# Tuning a minibinder against a YaeF/Yiix family amidase

The target is a permuted papain-like amidase of the YaeF/Yiix C92 family, from Bacillaceae.

Target sequence: MIVGDIIVVSGKSLISKIIQKVAGSKWTHVALYIGGGYIIEIDWNTKSSIVREKYSISNLECMVLRNKNALTKEQQDIIISTAVSYQRKGFRYDWLRLISLYLKSKFPNNKLIDKLDRRNKFICTELVDEILKEAGIDLFPNQGGDIFPHDYLACEQLIALNKVKWSSYKKAN

Starting minibinder: QKSKKEKRNKKVMLKLAKKTKELAKKGDLEKAQKTAKLAFAIGEYGIDEYAAKFGFSEDFLKILDEVEDYPDDF

The predicted pose of the binder on its target:
Amino acid sequence: MIVGDIIVVSGKSLISKIIQKVAGSKWTHVALYIGGGYIIEIDWNTKSSIVREKYSISNLECMVLRNKNALTKEQQDIIISTAVSYQRKGFRYDWLRLISLYLKSKFPNNKLIDKLDRRNKFICTELVDEILKEAGIDLFPNQGGDIFPHDYLACEQLIALNKVKWSSYKKAN
Amino acid sequence: QKSKKEKRNKKVMLKLAKKTKELAKKGDLEKAQKTAKLAFAIGEYGIDEYAAKFGFSEDFLKILDEVEDYPDDF
């Protein structure tokens, strides 16, 4: 993996099941590779965090996506510096938005719970999108609604790397 | 029947969502997050299966009592 690679994950947790129902897809999470064996991500019970890359050794189904156009050194440096800034800011996951979307999916004719102001809050897809935008990479320029993990797989600017490498690693389970 | 359990599950979920919003407005974000996770668990498992797996906390019993008093069109 190189800086700027995107990891899309199909999780198995309760929160992953909720995201699957809201999104209508098996894909539940995204992370951004920032080099040195590290990723930046945001999850339900964590703040925006730089952590050691963990999905290549997991039992979870994953896809690695790469920009068709090679990123410049400057773009990669911006991705890294923005990721460090976002870890310092400690953005929280927007679980209120997730609960509103879930209630809408379960009870489509019921009133939605008003969203709270989203100061310093993201879902996993938005964190990665915003970091890439800081580097001048806009994957979803015409998207008017929420970005879901499966939208990254449909993005024409990205190519999927060989999934066999991940499948052979999971073979031991 | 099935619709009676679904109405009870819906009432509990909506009450938990309302409580989540109130806790978040007060700035009690850790309790708000825990309350939201409970709402998801009820939505996926239902009240009966959740109670069977994890038991009844004092807070859960209080919420169940409050939901029983809510009108069906809450």

Nothing here has been measured: both the structures and the effects on binding are computed predictions.

## Charged side chains on the two helices

K10, on the binder's first helix, rests against target F107. Would you expect K10L to help this binder engage the target?

No, it is predicted to hinder engagement, so the starting design stays. The mutant has no reliable placement on the target. Leucine is usually a good partner for an aromatic ring, but lysine may already supply enough nonpolar surface while keeping a charged tip toward water.

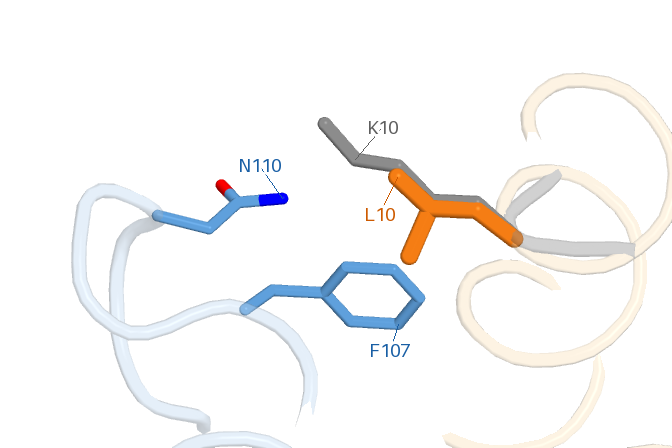
K10L overlaid on the earlier pose, with the old side chain in gray, the new one in orange and target F107 and N110 in blue. Throughout, dashed lines are the polar contacts of just the one model drawn; some don't hold up in repeat predictions, and the text doesn't count them.

On the second helix, binder E44 touches target L14 and I18, forms a salt bridge with target K21 and hydrogen bonds to target Y102. What would you expect from E44F?

Expect far weaker binding. No convincing bound arrangement emerges. Phenylalanine could suit the nonpolar neighbours, but it can replace neither the charge pair nor the hydrogen bond, which probably explains the loss.

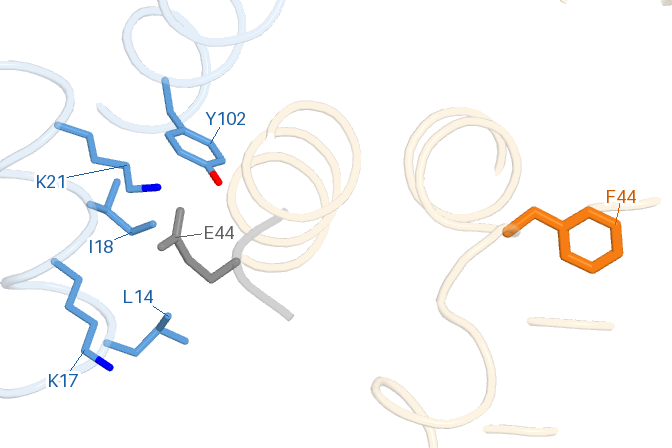
E44F overlaid on the earlier pose, near target L14, I18, K21 and Y102.

Binder K37, also on the second helix, only grazes target L14 and W44. How would K37N change engagement?

Predicted engagement is about the same, and the swap is not kept. The asparagine hydrogen bonds to target W44, while binder M13 loses target F107 and binder T20 loses target L96. The gain and the losses may simply cancel.

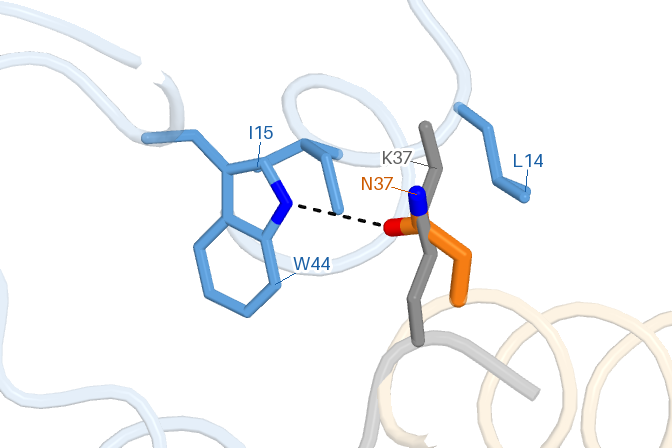
K37N beside target L14, I15 and W44.

E44D shortens the binder side chain that reaches target K21 and Y102 while keeping its negative charge. Does it undermine what the best design so far does well?

Yes, predicted binding falls sharply, and the binder's placement becomes uncertain. Charge alone appears insufficient. Aspartate is one carbon shorter than glutamate and may be unable to reach its polar partners while the helix stays in place.

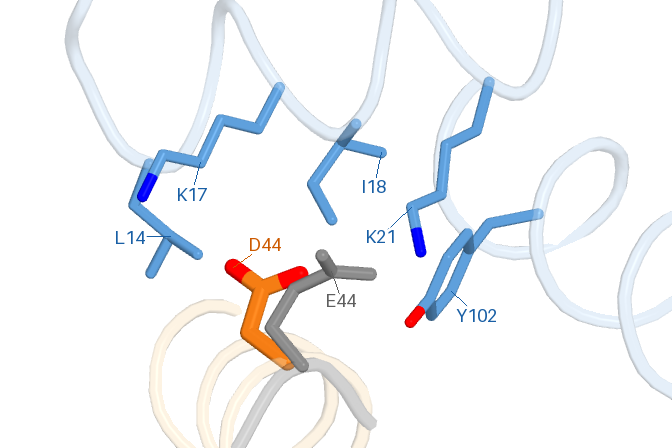
E44D overlaid on the earlier pose, near target L14, I18, K21 and Y102.

## Along the first helix

Binder K25 makes no lasting contact with the target. How should the K25W mutant rank against the best design so far?

It ranks about level in predicted binding, so lysine stays. The tryptophan only brushes target R119, and binder M13 loses its contact with target Y102. A large ring probably adds little unless it has a surface to lie against.

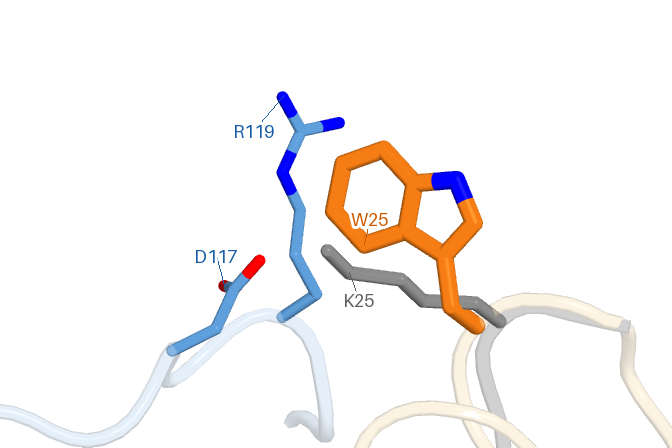
K25W near target D117 and R119, with the old binder overlaid on the new pose.

Binder A17 lightly touches target I99 and L103. Would you expect A17M to help?

No, it should hinder engagement, according to the prediction. The mutant finds no dependable position, so there are no new contacts to explain the result. One possibility is that alanine's light touch reflects a narrow gap, with too little room for methionine.

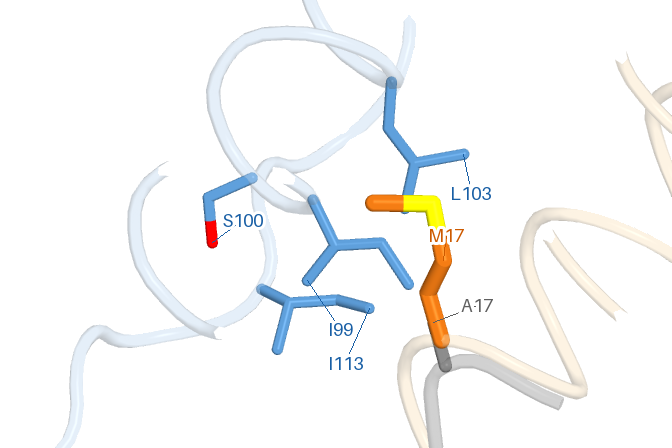
A17M overlaid on the earlier pose, among target I99, S100, L103 and I113.

## The target-facing side of the second helix

Binder position 37 still holds the lysine that skims target L14 and W44. What would you expect if K37Y were applied?

Expect stronger binding: this mutant becomes the best design so far. The tyrosine settles against target L14, I15 and W44. Elsewhere, binder F74 picks up target L112, while binder T20 loses target W95. A broad ring probably covers this nonpolar patch more effectively than either lysine or the small, polar asparagine.

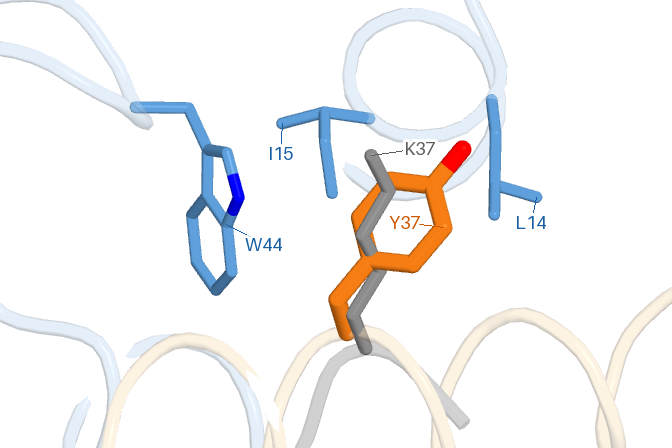
K37Y beside target L14, I15 and W44.

Binder G43 hydrogen bonds through its backbone to target Y102 and K106. With Y37 now in the binder, how would G43Q change engagement?

It greatly weakens predicted engagement. The glutamine touches target Y102, but the backbone hydrogen bonds disappear. Distant contacts shift too: binder K21 gains a salt bridge with target D114, while binder L29 loses target R92. Glycine has no side chain, so it probably allows a close approach that glutamine obstructs.

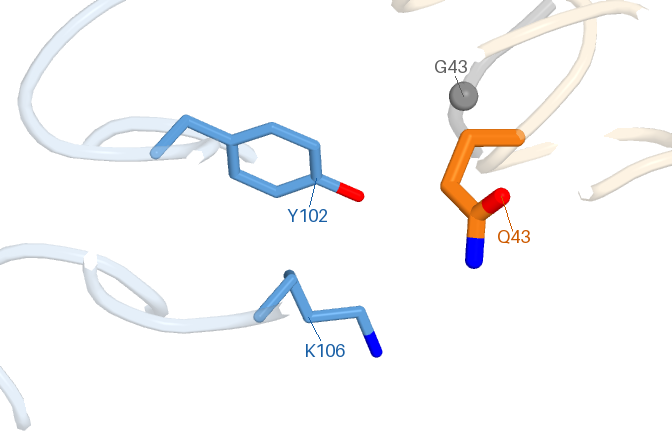
G43Q next to target Y102 and K106.

Binder F40 nestles among target I15, I18, W44, L98, I99 and Y102. Does F40W undermine what the best design so far does well?

Yes, modelled binding is far worse, with no trustworthy bound arrangement. Tryptophan is also aromatic, but it is wider and carries a polar NH group. The pocket may be too closely fitted to phenylalanine to accept it.

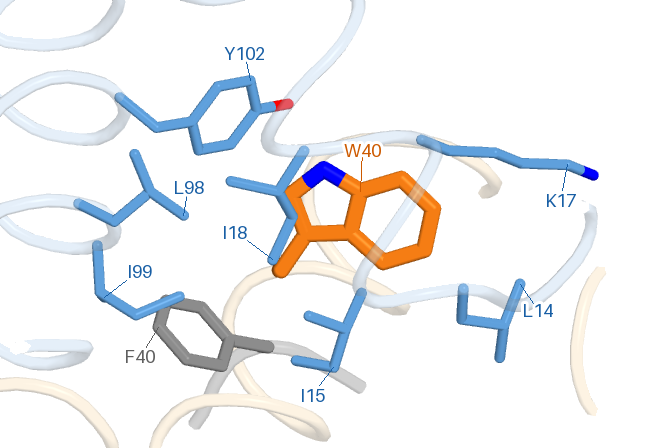
F40W among target I15, I18, L98, I99 and Y102.

G43L puts a nonpolar side chain where the binder's backbone meets target Y102 and K106. Where should this mutant rank?

It falls far below the best design so far in predicted binding and cannot be placed with confidence. Since polar glutamine and nonpolar leucine both do badly, the likely problem is the bulk they add.

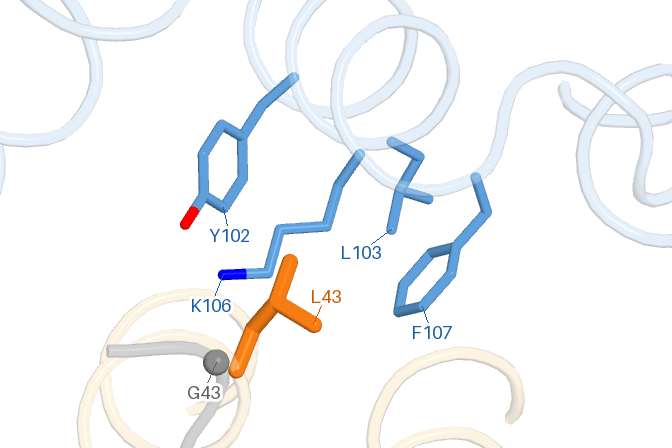
G43L near target Y102, L103, K106 and F107.

Binder A39 has no consistent contact with the target. Would you expect A39F to help?

Yes, it is predicted to help, and it joins K37Y in the best design so far. The new ring lies against target I99, Y102 and L103, although binder A36 gives up its own contact with I99. Phenylalanine probably fills a space that alanine cannot span, shielding more of the target's nonpolar surface from water.

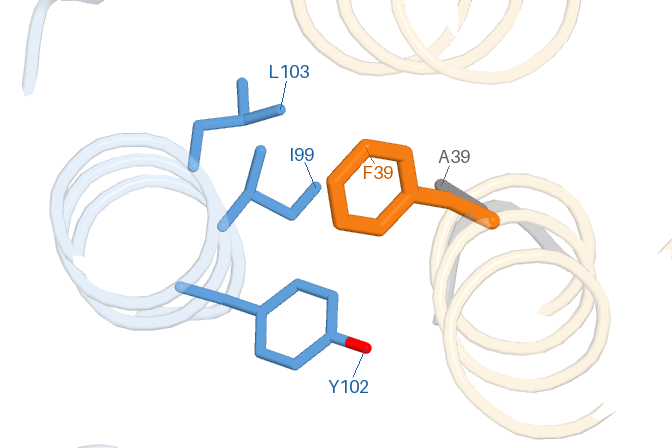
A39F beside target I99, Y102 and L103.

## Around the nonpolar pocket

Binder L29, early in the second helix, leans on target R92 and W95. What would you expect from L29P?

Expect roughly unchanged binding, and leucine is retained. Proline keeps the contact with target R92 but not with W95. Binder F40 gains target W95, while binder A36 and F40 both lose target W44. Proline often disrupts helices, but it may be tolerated here because a helix's first turn does not need its backbone NH groups for helical hydrogen bonds.

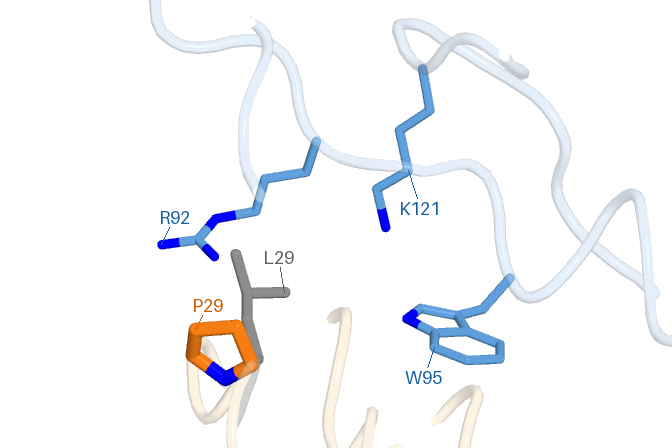
L29P near target R92, W95 and K121.

On the first helix, binder M13 now touches target Y102, K106 and F107. How would M13W change engagement?

It weakens predicted engagement severely. Tryptophan keeps those partners and adds target L103, but binder L14 loses that same residue, binder A36 loses target W44, and binder G43 loses its backbone hydrogen bond to target K106. The rigid ring may wedge the surfaces apart where flexible methionine adapts. Extra contact at one position can come at the expense of the whole interface.

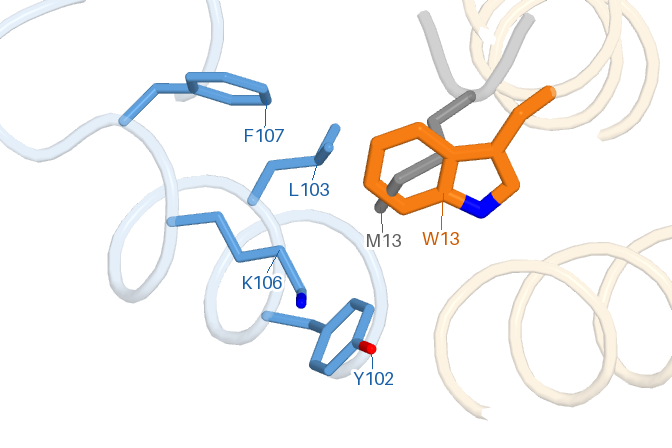
M13W among target Y102, L103, K106 and F107.

Further along that helix, binder K18 has no stable partner on the target. Does K18L undermine what the best design so far does well?

No, it builds on it, improving predicted binding, and is carried forward with K37Y/A39F. The leucine meets target L112. Binder L14 trades target L103 for N110 and L112, and the backbone of binder A24 hydrogen bonds to target R119, though binder M13 loses target K106. The benefit plausibly comes from a small cluster of leucines forming across the interface.

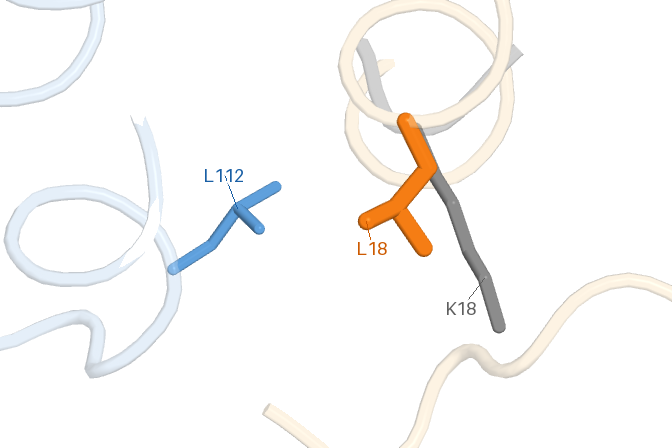
K18L beside target L112.

## The pocket and the start of the second helix

Binder F40 still sits in the pocket lined by target I15, I18, W44, L98, I99 and Y102. How should F40N rank against the best design so far?

It ranks far below in predicted binding, and no credible placement is found. Asparagine would probably leave much of the pocket empty while burying an amide with few hydrogen bonding partners.

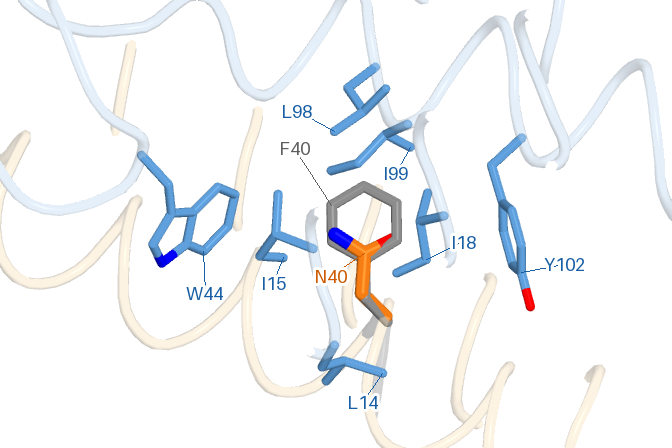
F40N overlaid on the earlier pose, among target I15, I18, W44, L98, I99 and Y102.

F40M replaces the binder's ring in that same pocket with a flexible, nonpolar chain. Would you expect it to help?

No, it is predicted to hinder engagement, though less drastically than asparagine. Methionine reaches target I15, I18, W44, L98 and I99 but misses Y102. Among other shifts, binder A24 loses its hydrogen bond to target R119. Nonpolar character seems to preserve much of the fit, while phenylalanine's flat shape probably completes it.

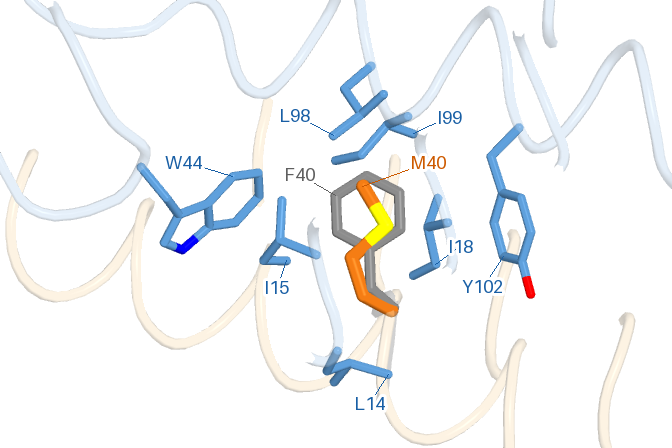
F40M among target I15, I18, W44, L98, I99 and Y102.

In the best design so far, binder L29 rests on target W95. What would you expect from L29E?

Expect about the same binding, so the swap is not adopted. Glutamate lies along target R92 and forms a salt bridge with target K121. Binder F40 gains target W95, but binder positions 29 and 32 lose it, and contacts with target N110 and R119 also go. The new charge pair may only offset these losses.

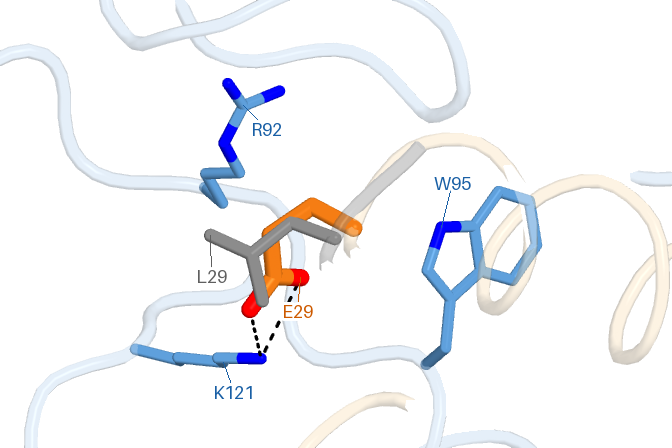
L29E near target R92, W95 and K121.

## The interface as a whole

The best design overall is K18L/K37Y/A39F, which ranks far above the start in predicted binding and has a confidently modelled interface.

Final sequence: QKSKKEKRNKKVMLKLALKTKELAKKGDLEKAQKTAYLFFAIGEYGIDEYAAKFGFSEDFLKILDEVEDYPDDF

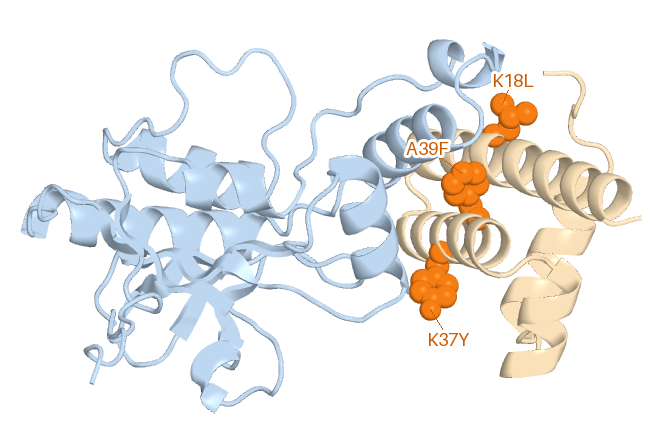
The whole final complex, with the target in pale blue, the binder in pale orange and the K18L/K37Y/A39F side chains as orange spheres.

The predictions favor a binder whose second helix presents aromatic rings to the target's nonpolar surface. Binder F40 fills the central pocket, binder Y37 covers target L14, I15 and W44, and binder F39 covers target I99, Y102 and L103. Beside these rings, the binder does best with glycine at 43, whose backbone meets target Y102 and K106, and glutamate at 44, which reaches target K21 and Y102.

On the binder's first helix, the predictions favor leucine at 18 against target L112, lysine at 10 and flexible methionine at 13 against target F107, and small alanine at 17. Binder positions 25 and 29 appear forgiving of the swaps tried.

In the binder, the predictions argue against adding bulk at 13, 17 or 43, placing leucine at 10, shortening or removing the acidic side chain at 44, and replacing F40 with a larger ring, a polar amide or a flexible chain. Added nonpolar surface seems to pay where a position makes little contact and has both a nonpolar patch within reach and room to fit.